Target, the iron-sulfur cluster assembly enzyme ISCU: HHLRRRFQGKAGHGQAPPAPPAVVDHYENPRNVGSLDRNAKNVGTGLVGAPACGDVMKLQVEVDENGRIVDARFKTFGCGSAIASSSLATEWVKGKTVDEALKIKNTDIAKELCLPPVKLHCSMLAEDAIKAALADYKLKQDPKKGESEQKAN

Starting minibinder: PLSERELNRLIGRLMMALLDRFEREARRRGEPFDLFAAYEEGARYLEAQGYEVENRPWRVNPQ

Backbone model:
């Protein structure tokens, strides 16, 4: 028997300040939820986390032959701001080239969502997810990388 | 023994693996993937395995 006193009274502050409207919109209507084939050569996958709070973000991009992102998908385990940050990130990278998407900064995401200071790590995690997905994509284009096949086994 | 940060990282990674599995199952059945239903099911699964899944923002307004 290891009962936490009350979820409401002990573990959390119980505080529930109003979320910014943009966060609510992306939380209630998340864009691009899902996944892409991680084994496809034209798909980059970023899996990032924030150990201090346990948030985990998976963001994938599909890049065409011209280096343009034609699809993006996410799944995120975390707070509403983390879900909103990854949702917005997938919307913003679609249609951009790899180089353009790499210019997206956490401060841009935080400003768009009006994130309070205590939630800024959510936008940082989204920027990290974009960078990780694009780095994974770039590694798959390297001819030396082509010999490392994990998809079958 | 795991530190709090190591445990948080493990729980987060386990939850992501479960979300991936639930999405594959929904796709196989031709059903849309419901992110928040998957969160709830994944949390229940991990709690049944003895993990304490405290962060459940999907159950409250995302304030």
């Amino acid at each position: 028997h290891h009962l936490r006193r009350r979820f409401q009274g002990k573990a959390g502050h119980g505080q529930a300040p109003p979320a910014p409207p943009a966060v609510v919109d992306h939380y209630e209507n998340p864009r691009n939820v899902g996944s892409l084939d991680r084994n496809a050569k034209n798909v980059g996958t970023g899996l990032v986390g924030a150990p201090a709070c346990g948030d985990v973000m998976k963001l994938q991009v599909e890049v065409d032959e011209n280096g343009r992102i034609v699809d993006a998908r996410f799944k995120t385990f975390g707070c509403g701001s983390a879900i909103a940050s990854s949702s917005l990130a997938t919307e913003w990278v679609k249609g951009k080239t790899v180089d353009e998407a790499l210019k997206i900064k956490n401060t841009d995401i935080a400003k768009e969502l009006c994130l309070p200071p205590v939630k800024l790590h959510c936008s940082m995690l989204a920027e990290d997810a974009i960078k990780a997905a694009l780095a994974d994509y770039k590694l798959k284009q390297d001819p030396k990388k082509g010999e490392s096949e994990q998809k079958a086994n | 023994p795991l530190s709090e940060r190591e445990l948080n990282r493990l729980i987060g990674r386990l939850m992501m693996a479960l979300l991936d599995r639930f999405e594959r199952e929904a796709r196989r059945r031709g059903e849309p993937f419901d992110l928040f239903a998957a969160y709830e099911e994944g949390a229940r699964y991990l709690e049944a395995q003895g993990y304490e899944v405290e962060n459940r923002p999907w159950r409250v307004n995302p304030q």

All structures and outcomes here are computed predictions, and none has been measured in an experiment.

## Trial 1: F33D/E52W/P62K

F33D/E52W/P62K scores below the starting design, which remains the reference. Binder loop residue F33 rests against target V33 and K75, whereas D33 finds no lasting partner, and the binder docks differently. Positions 52 and 62 contribute little contact before or after, so losing the aromatic ring is the likeliest cause.

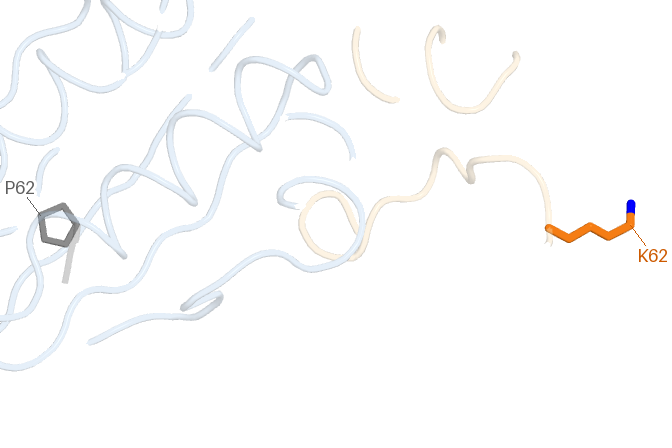
P62K, with the old binder laid onto the new pose, the old side chain gray and the new orange; target residues, blue in close-ups, are too distant to appear. Throughout, dashed lines are the polar contacts of just the one model drawn; the text goes by what most predictions agree on, which may be fewer bonds.

## Trial 2: R13K/F36M/E54P

R13K/F36M/E54P scores above the reference and replaces it. On the binder's second helix, M36 keeps the phenylalanine's partners, target Y27 and I83, while K13 on the first helix has none. Loop residue P54 now meets target F77, as does binder I11, and binder Y39 moves its hydrogen bond from the backbone of target T76 to G78. Better nonpolar cover for F77 may help, but no edit is isolated.

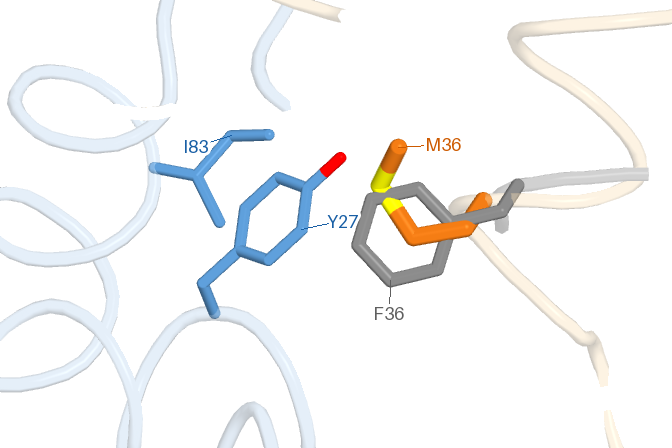
F36M beside target Y27 and I83.

## Trial 3: W58K

W58K alone scores above the reference and is carried forward. By now this loop tryptophan has no stable contact, and the lysine only grazes target Y27. Nearby, binder N61 gains hydrogen bonds to the backbone of target P17 and A19. Lysine may suit an exposed site better than a large ring, letting the binder's tail settle differently.

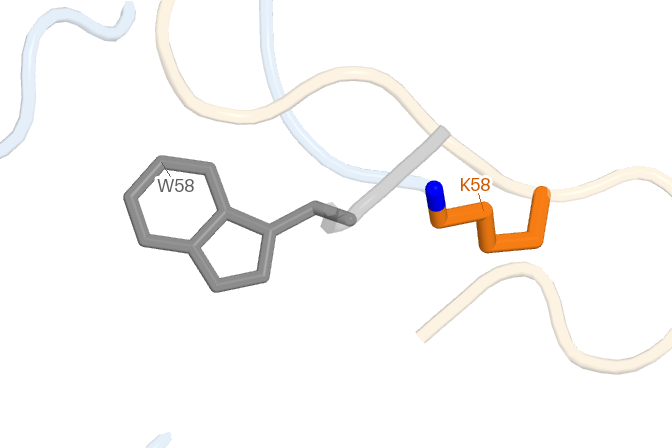
W58K, with the old binder laid onto the new pose and no target residue near enough to draw.

## Trial 4: N55S/R59E

With N55S/R59E, the design scores far below the reference and cannot be placed reliably on the target. Binder loop residue N55 normally hydrogen-bonds to target D55 and the backbone of C53, while R59 only skims target Y27. Serine may be too short to keep those bonds, though the charge reversal at 59 could also matter.

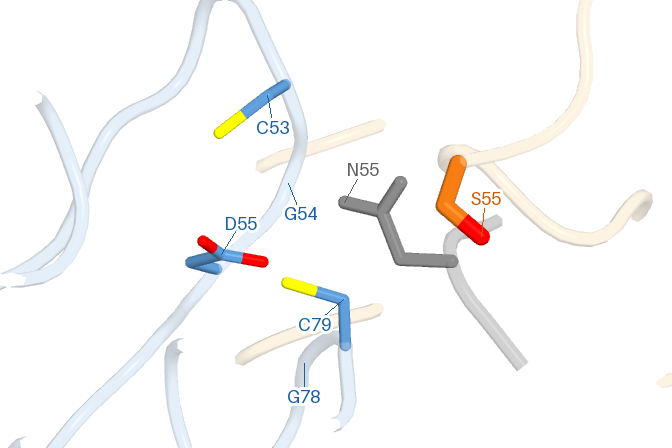
N55S overlaid on the earlier pose, with target C53, G54, D55, G78 and C79.

## Trial 5: M16H/Q63G

M16H/Q63G scores far below the reference, leaving the binding mode uncertain. From the binder's first helix, M16 lies across target V56, K58 and K75. A flexible, nonpolar methionine suits valine and the hydrocarbon stems of lysines, probably better than a rigid, polar histidine. Binder Q63, which bonds to the backbone of target P17 and P18, may account for some of the loss.

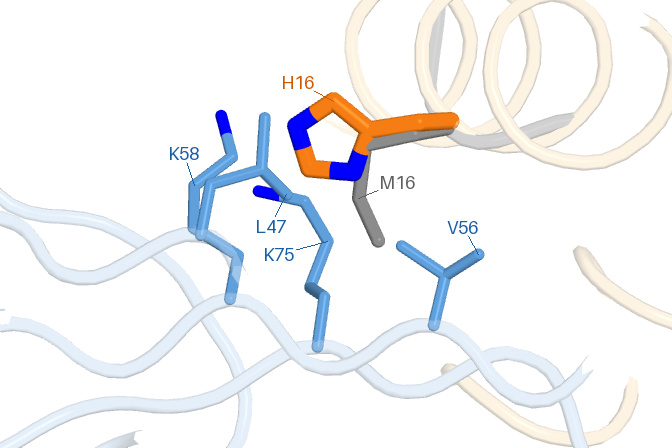
M16H overlaid on the earlier pose, with target L47, V56, K58 and K75.

## Trial 6: D34S/Y39I

D34S/Y39I scores above the reference, and both edits are kept. On the binder's second helix, I39 still contacts target F77 but gives up tyrosine's hydrogen bond to the G78 backbone. Binder I11 and P54 ease away from F77, and the backbone of binder K58 gains a bond to target Y27. A compact hydrophobe seems sufficient at 39, although loop position 34, without a steady partner in either form, could contribute indirectly.

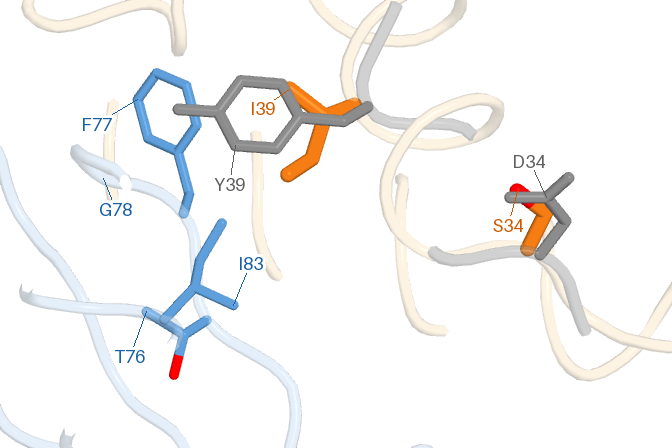
Y39I and D34S, shown with target T76, F77, G78 and I83.

## Trial 7: K13R/M16I/P54E

The combination K13R/M16I/P54E scores far below the reference. Binder I16 reaches target V56 and K58 but no longer K75, while the restored R13 and E54 make only glancing contacts. The binder shifts, and its R5 and N8 lose packing and hydrogen bonding, respectively, at target P51. Isoleucine's branching near the backbone may seat the first helix poorly, but the reversions cannot be excluded.

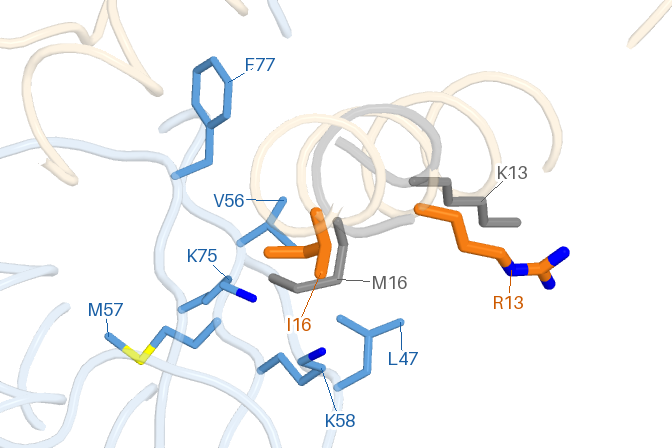
M16I and K13R with target L47, V56, M57, K58, K75 and F77.

## Trial 8: I39K/P57V/P62Y

I39K/P57V/P62Y scores far below the reference. Binder K39 retains target F77 and bonds to the G78 backbone, and Y62 finds a patch including target A19, P20 and P116. However, loop residue V57 loses proline's contact with target Y27, and the pose moves. The added contacts apparently cannot offset a charge beside F77, a looser loop or the displacement itself.

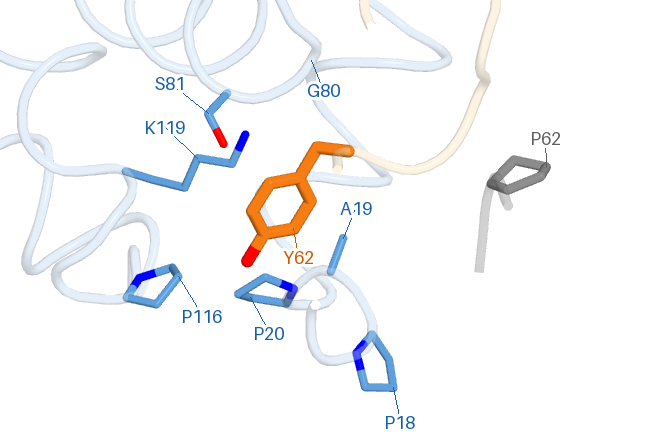
P62Y near target residues including A19, P20, P116 and K119, with the old binder laid onto the new pose.

## Trial 9: N8D/I39Y

The pair N8D/I39Y scores far below the reference. On the binder's first helix, N8 hydrogen-bonds to the backbone of target P51 and fits against P51 and G54. D8 merely brushes target C53 and G54, plausibly because aspartate cannot donate a hydrogen bond to a carbonyl. Binder Y39 regains its bond to target G78 without rescuing the design.

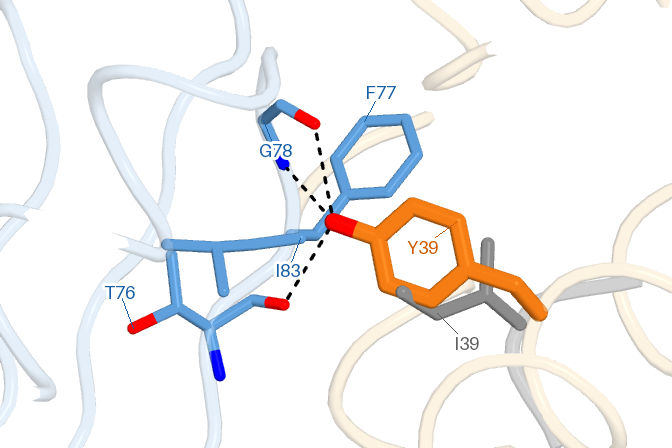
I39Y beside target T76, F77, G78 and I83.

## Trial 10: N8L/I39Y

N8L/I39Y scores below the reference. Binder L8 keeps contact with target G54 but loses P51, and Y39 again bonds to target G78. Only position 8 differs from the previous variant, so the smaller drop suggests that this target loop tolerates a neutral hydrophobe better than a negative charge.

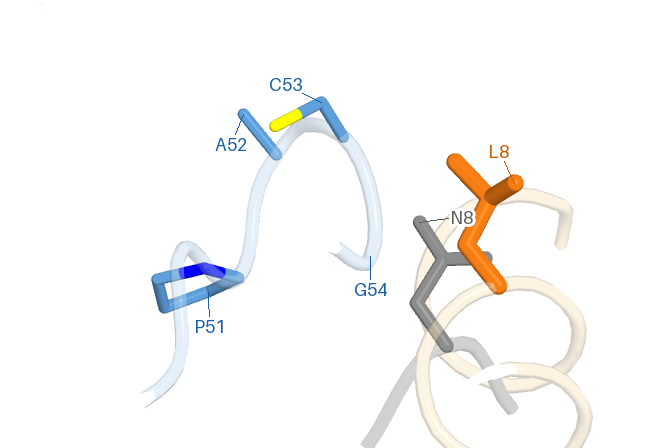
N8L beside target P51, A52, C53 and G54.

## Trial 11: E23K

On its own, E23K scores far below the reference and yields no dependable complex. E23, on the binder's first helix, forms a salt bridge with target K75 and hydrogen-bonds to the side chain and backbone of target S35. Lysine would put like charges together and remove the acceptor for those bonds, which probably explains the fall.

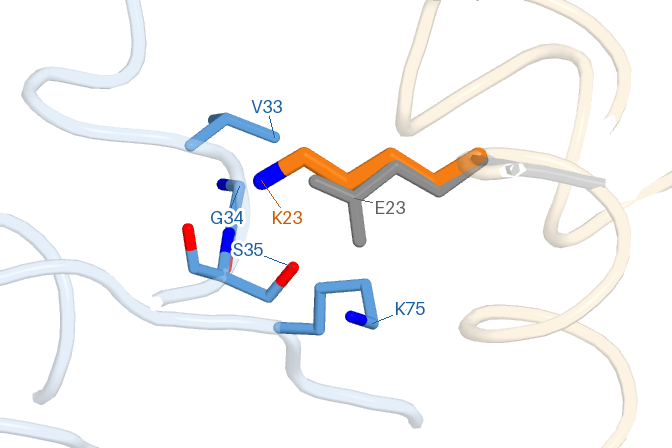
E23K overlaid on the earlier pose, with target V33, G34, S35 and K75.

## Trial 12: D20W

D20W scores far below the reference, and its placement is unresolved. One helical turn from E23, binder D20 forms salt bridges with target K58 and K75. Tryptophan removes the charge and adds considerable bulk, and either change could disrupt the fit at this basic patch.

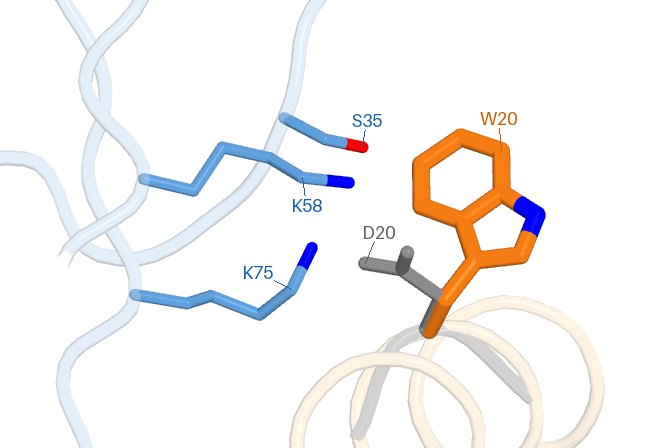
D20W overlaid on the earlier pose, with target S35, K58 and K75.

## Trial 13: R5I/E23G/V60Y

Together, R5I/E23G/V60Y scores far below the reference. Binder G23 loses the bonds to target S35 and K75, and I5, early in the first helix, scarcely reaches arginine's partners, target P51 and A52. In the tail, Y60 picks up target A19 and V24. Given trial 11, position 23 is the leading suspect, and glycine may also destabilize the helix.

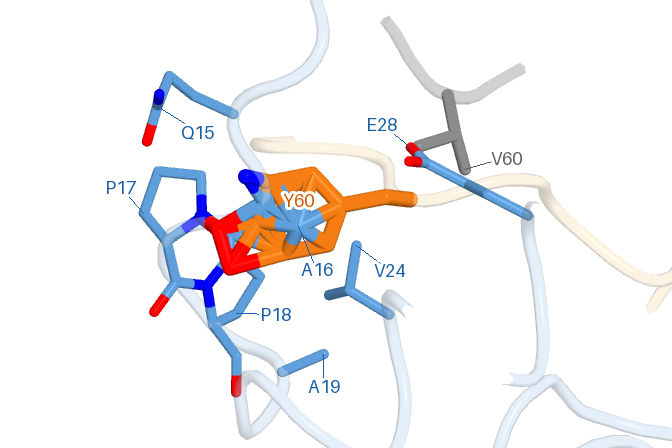
V60Y near target Q15 through A19, V24 and E28, with the old binder laid onto the new pose.

## Trial 14: E23D/N55L/Q63H

E23D/N55L/Q63H scores below the reference. Binder D23 preserves the salt bridge to target K75 and the bonds to S35, though it no longer lies against G34. Binder L55 loses the hydrogen bonds to target C53 and D55, while the backbone of H63 bonds to target K119. Retaining an acid at 23 may limit the damage, with the cost arising from its shorter reach or the missing amide at 55.

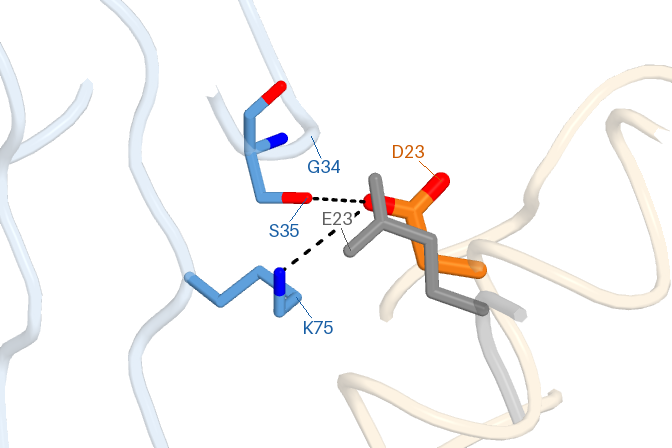
E23D beside target G34, S35 and K75.

## Trial 15: E23A/F33M/R56M

The E23A/F33M/R56M variant scores far below the reference and has no trustworthy docked structure. Alanine cannot reproduce binder E23's polar bonds with target S35 and K75, a likely cause. Binder F33 also loses the ring that covers target V33 and K75, whereas R56 has only a faint contact with target F77 to give up.

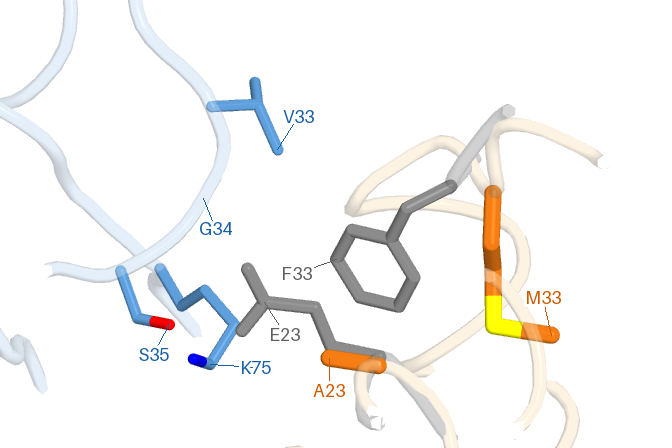
E23A and F33M overlaid on the earlier pose, with target V33, G34, S35 and K75.

## Trial 16: M16D/V60I

M16D/V60I scores far below the reference. Binder D16 gains a salt bridge with target K58 and touches L47, but abandons V56 and K75, while I60 hardly engages the target. Despite the nearby lysines, position 16 appears to need nonpolar coverage more than another charge pair.

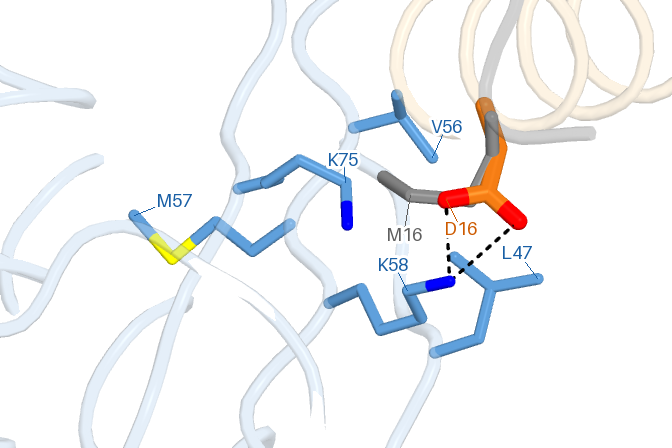
M16D among target L47, V56, M57, K58 and K75.

## Trial 17: D20L/F33Y/V53A

With D20L/F33Y/V53A, the binder scores far below the reference, and no convincing pose emerges. Leucine cannot replace binder D20's salt bridges to target K58 and K75, echoing trial 12. Shortening binder V53, which sits against target F77, and adding a hydroxyl to F33 may compound the loss.

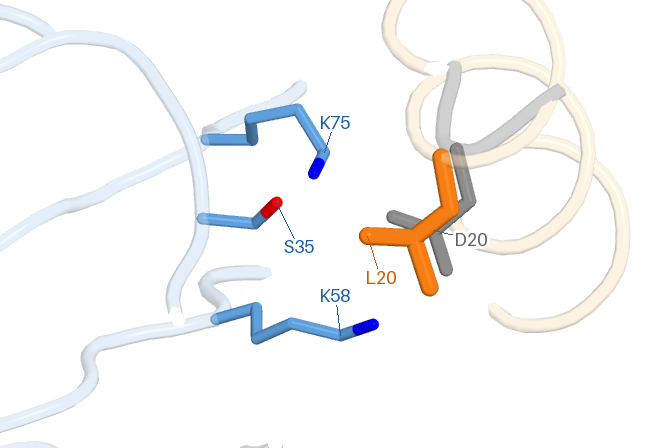
D20L overlaid on the earlier pose, with target S35, K58 and K75.

## Trial 18: E23K/I39M

E23K/I39M scores far below the reference, with too uncertain a pose to assign contacts. Because E23K alone does the same, this trial says little about whether methionine at binder position 39 suits target F77.

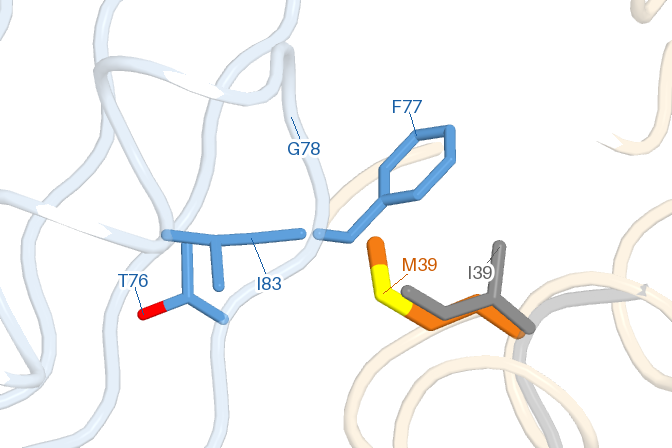
I39M overlaid on the earlier pose, with target T76, F77, G78 and I83.

## Trial 19: D20E

D20E scores about level with the reference and is not adopted. Binder E20 keeps the salt bridges to target K58 and K75 and adds packing against them, while binder L19 loses its contact with K75. Alongside the tryptophan and leucine variants, this suggests that negative charge matters more here than exact length.

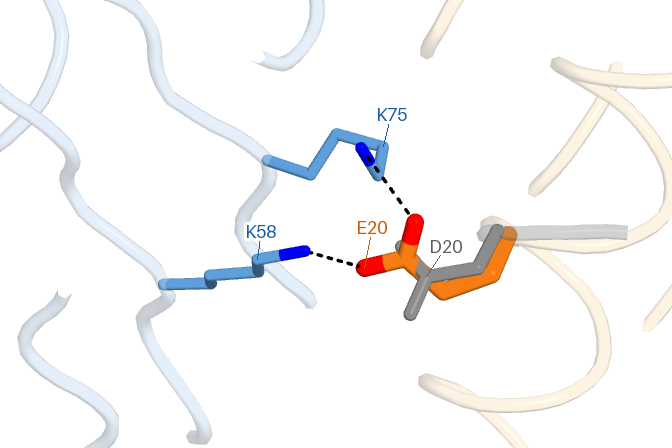
D20E beside target K58 and K75.

## What the predictions favor

The best design comes from trial 6 and carries R13K/D34S/F36M/Y39I/E54P/W58K. It scores far above the start, and its interface is predicted with confidence.

Final sequence: PLSERELNRLIGKLMMALLDRFEREARRRGEPFSLMAAIEEGARYLEAQGYEVPNRPKRVNPQ

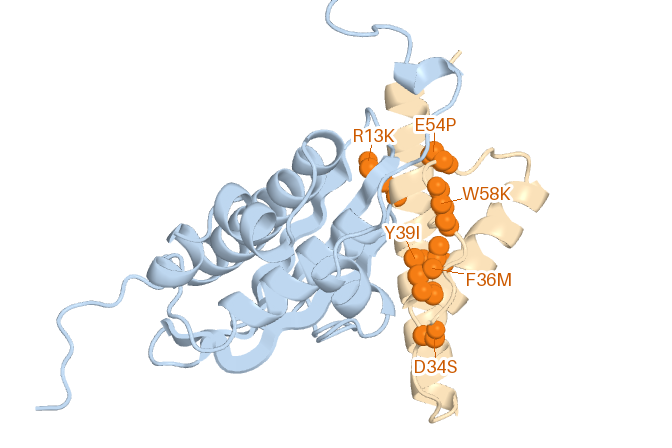
The whole final complex, with the target pale blue, the binder pale orange and side chains changed from the start as orange spheres.

The predictions favor acids at binder positions 20 and 23, facing target K58, K75 and S35. These have the clearest support, from single edits. Either acid serves at 20, while glutamate is the safer choice at 23.

The remaining preferences are inferred from combined edits. Nonpolar contact is favored from binder M16 to target V56 and the lysine stems, from binder F33 to target V33 and K75, from binder M36 and P57 to target Y27, and from binder I39 and V53 to target F77. Along target P51 to D55, the favored arrangement pairs packing by binder R5 with hydrogen bonds from the amides N8 and N55.

The predictions argue against removing either acid, putting a polar or branched residue at 16, or introducing charge at 8, 33 or 39. They also disfavor trading these central contacts for new ones from the binder's tail.